Designing a minibinder against FliJ

A methionine, greasy and flexible, lies amid the helical face of the target, the flagellar protein FliJ from Spirochaetota, with tyrosines and charged side chains nearby. All structures and binding effects described here are predictions, and none has been measured.

Target sequence: MLKSFKFNLEKVLSLKLHNEELAKIDYAKILQKKVAKELENDACSGNIIRAETVSFSYMESKQQHVDYALIDMNDRYIQSLRKRIIENNNEIESFRPELEKKEMVFKECMRERKMLEKIKDKKYTEYLEECELEETEMLDEVSSNMFIRAWR

Starting binder: SEEDKEERKEIIELVESVIKKLEKRAEGAPEEAREEMEAQIEEIKALLKELKEAESKKGFDEIYEKLYEAVFKLAVMQTKNQ

A model of the two together, with the target as the first chain:
């Protein structure tokens, strides 16, 4: 009779899924560090724009007594933010080798898991074809038995 | 680095000169504004003390950002009083 589908490499597939998940987590940890630095840079860039707006608005007011020490303070602030962006970009670049390595491991795990899933899908198709053949053979047997009884 | 230490010294001297100017303006301010200005200057002076005591570049830059904001908040207040 029809039996349930059983995949003989199911335990291997489960191991590959686990290894893929571990590799994904390792990759995500490094990616999160990179993204955090990128977000910090976005904030720094926004603050630079705001500080430039403050400097322009102050000077445009055309006050007779412009305090250039305040302009210098603003410029020093902008410089500190630009230095921070440069430092963050260097750190982001330093993540590249490990990020590429972790990505490659994750992609390899995924490829191995997908290969096993394709094998499982093929086996399932073969199982369905076998079920169809058994049904056909059972119907032929029933028909043959009815013919024999009727001739008797 | 030696260049970072010299830059920090220059920034501290710049802030000190700004504080002196703010103190002078507070002495000339109307009575109703003076107490508020002097309180804000004391906050800026406390931040300067923290800035001088900072041991890392990151710590220095974080304190400088607060100091920058405090100074420019006061500068806006002085513009309104004129």
């Amino acid at each position: 009779m029809l039996k349930s589908f059983k995949f003989n490499l199911e335990k291997v597939l489960s191991l590959k899924l686990h290894n893929e998940e571990l590799a994904k987590i390792d990759y995500a940890k490094i990616l999160q560090k990179k993204v955090a630095k990128e977000l910090e840079n976005d904030a720094c860039s926004g603050n630079i724009i705001r500080a430039e707006t403050v400097s322009f608005s102050y000077m445009e007011s055309k006050q007779q007594h412009v305090d250039y020490a305040l302009i210098d303070m603003n410029d020093r602030y902008i410089q500190s933010l630009r230095k921070r962006i440069i430092e963050n970009n260097n750190e982001i670049e330093s993540f590249r080798p490990e990020l590429e390595k972790k990505e490659m491991v994750f992609k390899e795990c995924m490829r191995e898991r997908k290969m096993l899933e394709k094998i499982k899908d093929k086996k399932y198709t073969e199982y369905l074809e076998e079920c169809e053949l058994e049904e056909t053979e059972m119907l032929d047997e029933v028909s043959s038995n009815m013919f024999i009884r009727a001739w008797r | 680095s030696e260049e970072d230490k010299e830059e920090r010294k220059e920034i501290i001297e710049l802030v000190e000169s700004v504080i002196k100017k703010l103190e002078k303006r507070a002495e000339g301010a109307p009575e109703e504004a003076r107490e508020e200005m002097e309180a804000q200057i004391e906050e800026i002076k406390a931040l300067l003390k923290e800035l001088k005591e900072a041991e890392s570049k990151k710590g220095f830059d974080e304190i400088y950002e607060k100091l920058y904001e405090a100074v420019f908040k006061l500068a806006v207040m002085q513009t309104k009083n004129q």

The 82-residue binder meets FliJ through helices 1 and 3. Residues belong to the binder unless marked as the target's. Each step mutates the working design, the best so far, and is compared with it.

1. Q: How does L14E with L67F fare? A: It underperforms badly in silico, with no reliable binding pose. L14, on helix 1, rests against target A69, D72 and M73, where a glutamate would plausibly bury a charge beside another acid. L67, on helix 3, only grazes target M73, but its mutation may share the blame.

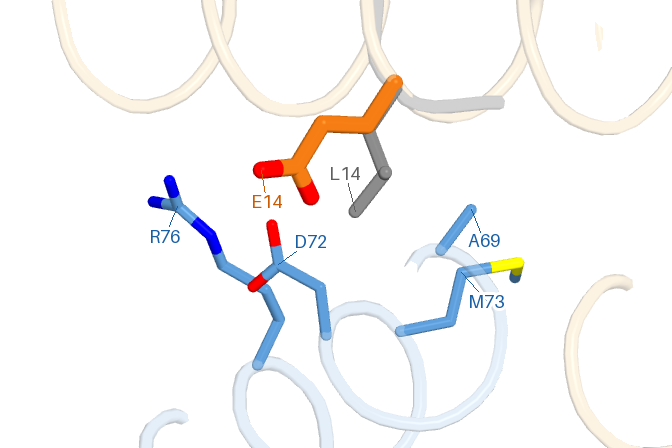
L14E laid onto the earlier pose near target A69, D72, M73 and R76, with the old side chain gray, the new one orange and target residues blue. In every panel, a dashed line is a polar contact in that particular model; the text goes by what most predictions agree on, which may be fewer bonds.

2. Q: What comes of L14F with K21E? A: The pair is predicted to be very damaging, and the binder's placement becomes uncertain. Phenylalanine keeps position 14 hydrophobic but may be too bulky. K21E, also on helix 1, puts an acid where lysine formed a salt bridge with target D67.

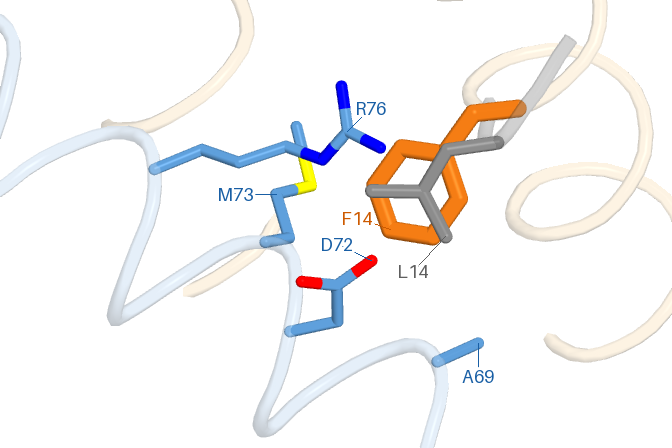
L14F beside target A69, D72, M73 and R76.

3. Q: What about L14Y with D61S? A: These mutations are predicted to be very harmful, and no convincing complex forms. D61, on helix 3, merely brushes target S80 and R84, so the large ring replacing the well-packed L14 is the likelier cause.

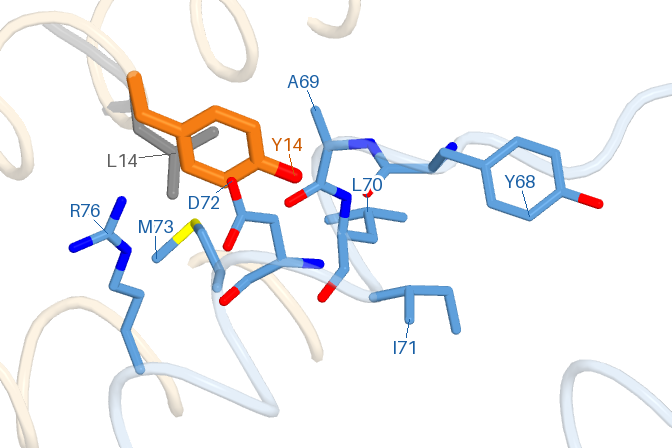
L14Y laid onto the earlier pose near target A69, D72, M73 and R76.

4. Q: How does I11W with Y68L compare? A: It underperforms by a wide margin in silico, without a dependable pose. I11, on helix 1, leans on target R76, where tryptophan needs much more room. Y68, on helix 3, contacts target N74 and Y77, and leucine cannot make its hydrogen bond to the former. Either change could be responsible.

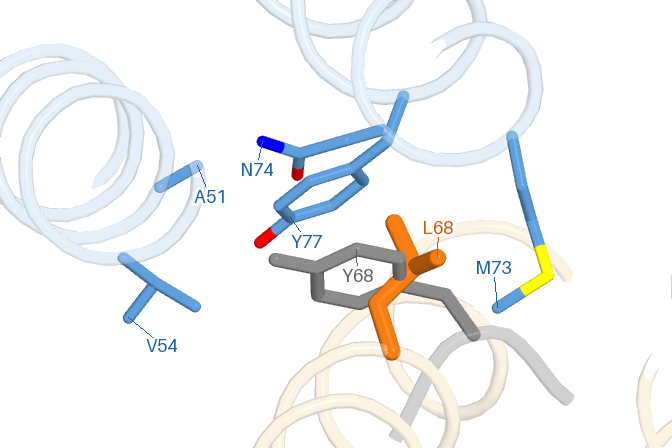
Y68L among target A51, V54, M73, N74 and Y77.

5. Q: What happens with I11G and R25N? A: The combination is predicted to be harmful. G11 keeps only faint contact with target R76, and N25 gives up helix 1's arginine salt bridge to target D67. E10 also loses its bridge to target R76. New packing by V15 and V18 apparently fails to compensate.

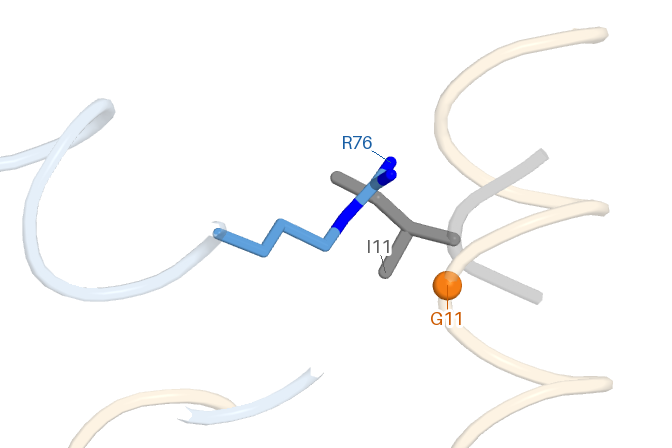
I11G next to target R76.

6. Q: Where does L14F with R25F leave the design? A: It underperforms severely in silico, and no pose is trustworthy. F25 cannot pair with target D67 as arginine does. Both L14F variants also remove a bridge to that acid, so the ring's own cost remains unknown.

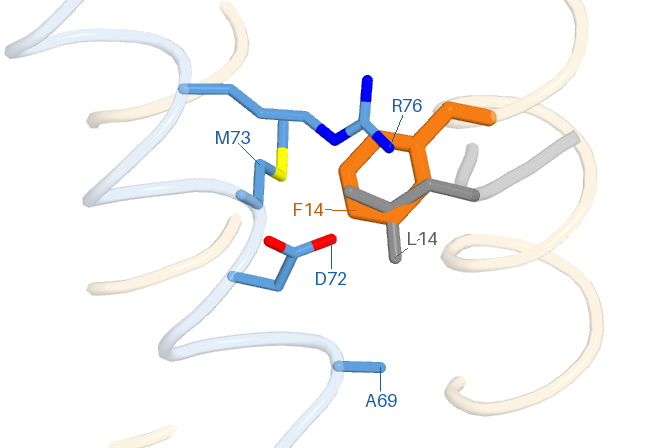
L14F with target A69, D72, M73 and R76.

7. Q: What is the effect of I11W with L14Y? A: Severe damage is predicted, with no settled binding position. Two large rings, a helical turn apart, replace aliphatic side chains facing target M73 and R76. Crowding is a reasonable inference, though there is no firm structure to confirm it.

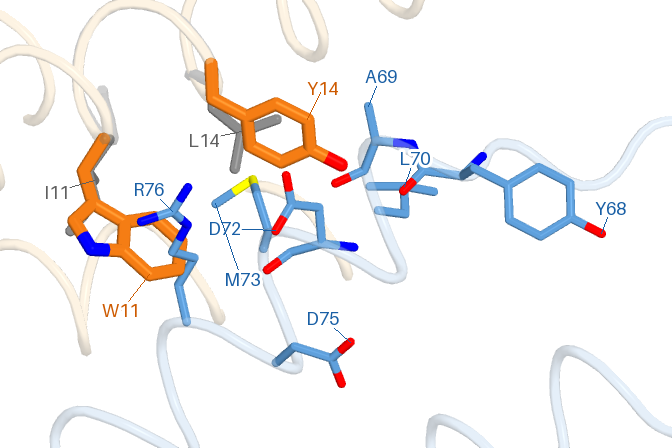
L14Y and I11W laid onto the earlier pose near target A69, D72, M73 and R76.

8. Q: How do K57S and V71A do? A: These helix 3 mutations are predicted to be tolerated, without a gain, so the working design stays. A71 loses most of valine's contact with target M73. S57 trades a glancing contact with target E87 for a hydrogen bond to target K83, whose salt bridge passes from E7 to D61. The changes may offset one another.

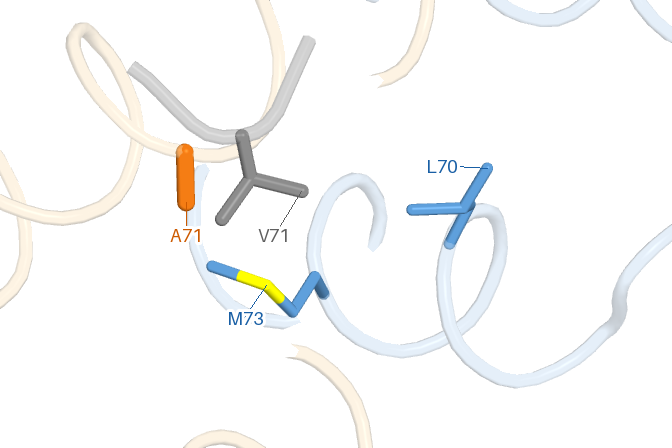
V71A near target L70 and M73.

9. Q: And V15T with V71A? A: This variant underperforms in silico. T15, on helix 1, skims target M73 just as valine did, and here A71 stays against that methionine. The contacts do not explain the decline. A polar group at 15 may be unwelcome, but V15T is not tested alone.

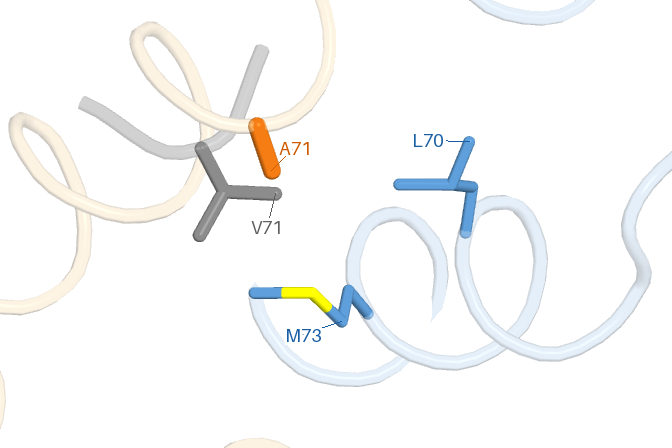
V71A alongside target L70 and M73.

10. Q: What follows from K57H with A75H? A: The pair is predicted to be helpful and becomes the working design. On helix 3, A75 hardly reached target L70, whereas histidine lies against both that leucine and target Y58, plausibly filling unused space. H57 only grazes target K83. D61 bridges to that lysine while E7 and E10 lose their salt bridges, so the credit cannot go to H75 alone.

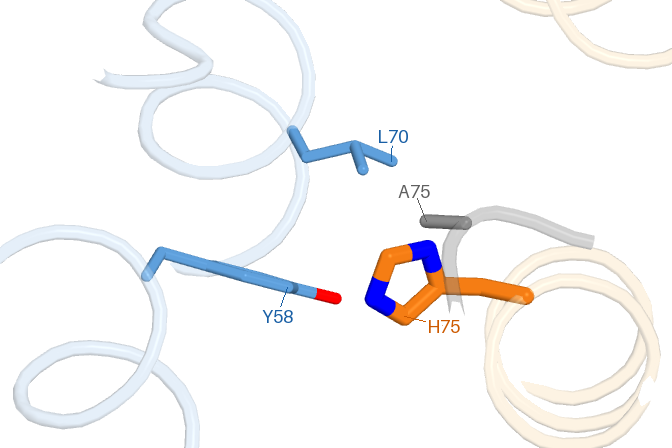
A75H beside target Y58 and L70.

11. Q: How does V18L with E65D turn out? A: It is predicted to be very damaging. On helix 1, L18 meets the same target residues as valine: A69, L70 and M73. On helix 3, the shorter D65 retains target Y77 and the bridge to target R84, but loses target L81 and a hydrogen bond to target S80. Lost reach at 65 or crowding at 18 could be the cause.

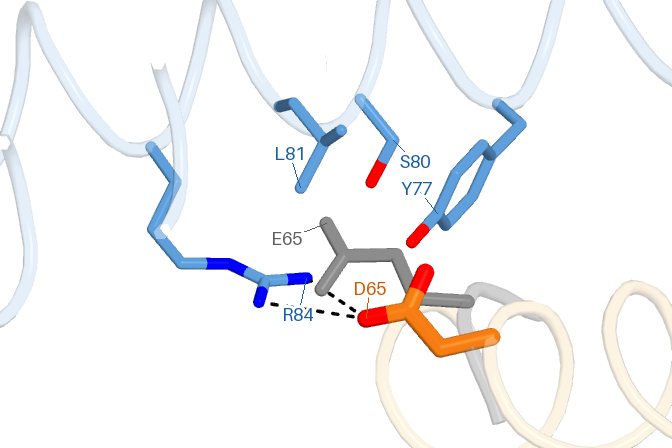
E65D near target Y77, S80, L81 and R84.

12. Q: What do E65L and Y68L produce? A: The variant outperforms the working design in silico and replaces it. The pose shifts. Position 65 leaves target Y77, S80, L81 and R84 for target N47, R50 and A51. L68 gives up tyrosine's hydrogen bonds to target Y58 and N74 and nestles against target A51, V54 and N74. The leucines appear to suit this partly hydrophobic patch. Y68L also featured in step 4, so its effect may depend on the accompanying mutation.

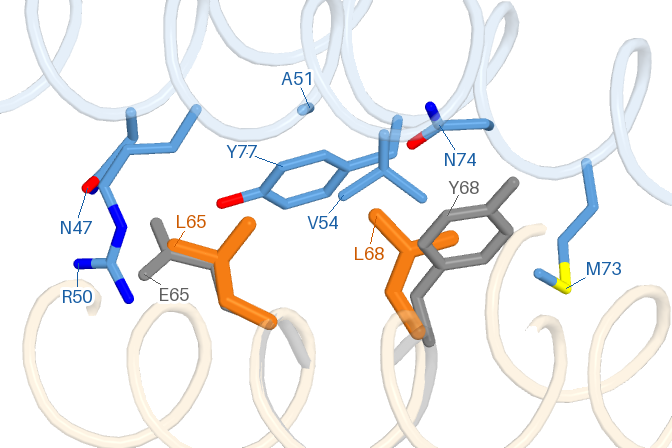
Y68L and E65L, with the old binder laid onto the new pose, near target N47, R50, A51, V54, N74 and Y77.

13. Q: What is the result of E3A with K21A? A: The mutations are predicted to be harmless but bring no advance, and are not kept. Both helix 1 alanines lose touch with FliJ, removing salt bridges from E3 to target K83 and from K21 to target D67. E3 also sat near the like-charged target E87, so relief of repulsion may balance the losses.

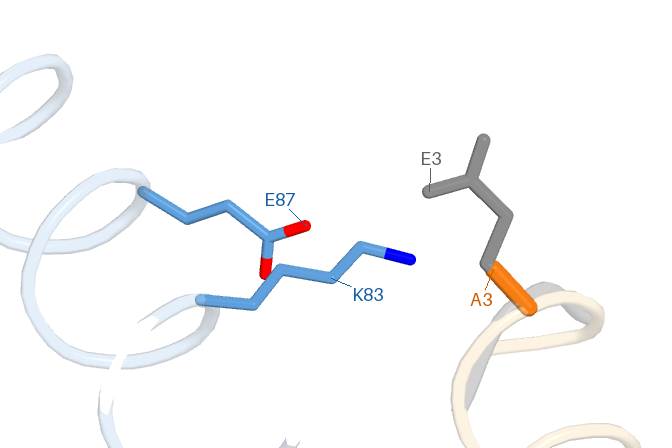
E3A near target K83 and E87.

14. Q: How does L65D with F72M perform? A: It roughly ties in silico, leaving the working design unchanged. D65 swaps leucine's packing for a salt bridge to target R50. On helix 3, M72 keeps phenylalanine's contacts with target V54 and Y58 but loses target L70 and I71, and H75 loosens too. Unlike in step 11, aspartate at 65 accompanies no decline, though both the pose and the partner mutation differ.

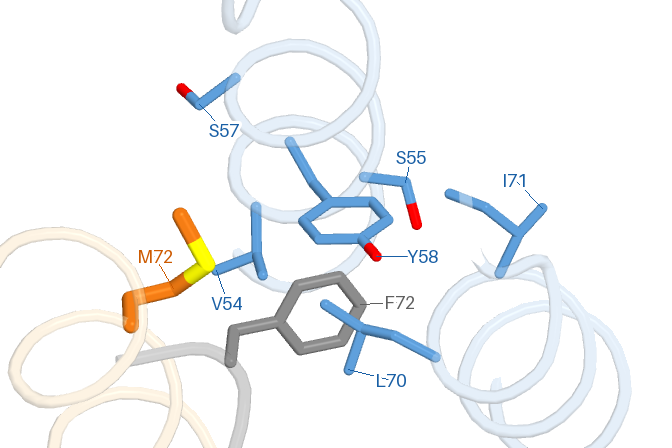
F72M among target V54, Y58, L70 and I71.

15. Q: What do E3D and D4G change? A: They are predicted to be neutral and are not carried forward. At the start of helix 1, D3 loses the bridge to target K83 yet stays near target E87, while G4 removes an acid from beside that glutamate. A lost attraction and a lost repulsion may cancel.

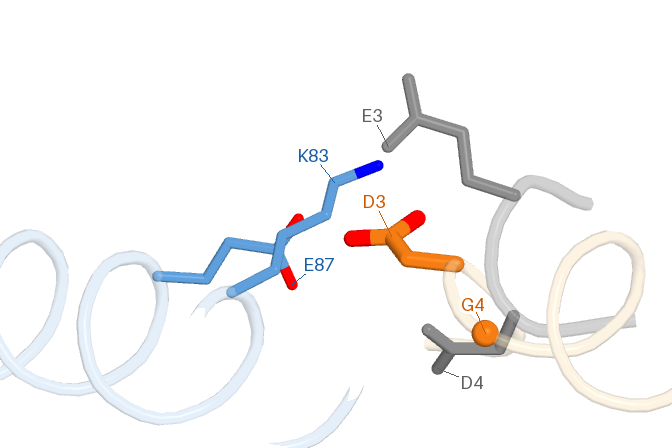
E3D and D4G near target K83 and E87.

16. Q: How does Y64L with H75V fare? A: Heavy damage is predicted. On helix 3, L64 still meets target Y77 but lacks tyrosine's hydrogen bond to target N74. V75 still touches target Y58 and L70, but loses histidine's hydrogen bond to that tyrosine and its contact with target D67. These polar rings probably supply more than bulk, though their shares cannot be separated.

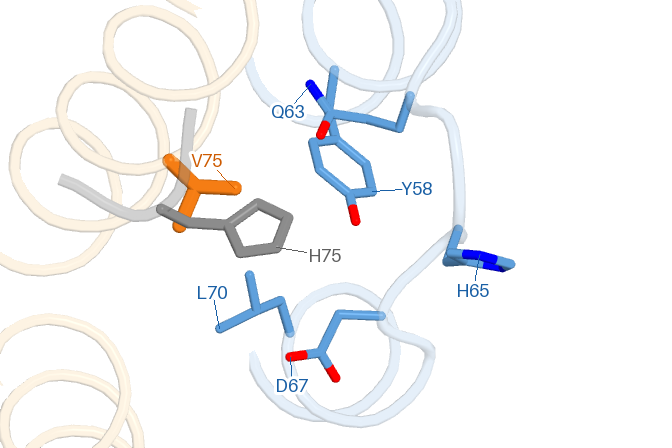
H75V near target Y58, D67 and L70.

The best design is the one from step 12, carrying K57H, E65L, Y68L and A75H. It far outperforms the start in silico, with a confidently predicted interface.

Final binder: SEEDKEERKEIIELVESVIKKLEKRAEGAPEEAREEMEAQIEEIKALLKELKEAESHKGFDEIYLKLLEAVFKLHVMQTKNQ

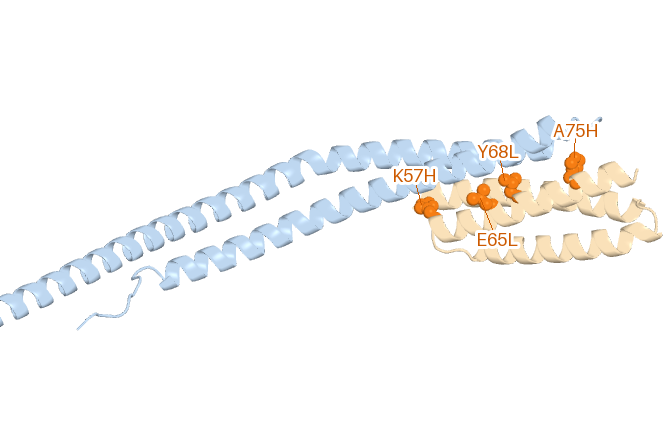
The final complex, with the target pale blue, the binder pale orange and side chains that differ from the start as orange spheres.

What does FliJ want from a binder? On helix 1, the predictions favor modest aliphatic side chains: I11 against target Y77, and L14, V15 and V18 around target M73. On helix 3, they favor L68 against target A51 and V54, a large hydrophobic residue at 72 against target V54 and Y58, and hydrogen-bonding rings at 64 and 75 for target N74 and Y58. In the final pose, position 65 can either pack as leucine or, alongside F72M, pair with target R50 as aspartate.

Salt bridges line the edges, with R25 meeting target D67, E10 meeting target R76 and D61 meeting target R84, while those from E3 and K21 appear dispensable. The predictions argue against aromatics or an acid at 14, tryptophan or glycine at 11, and removing the polar rings at 64 and 75 together, though each warning rests on paired mutations.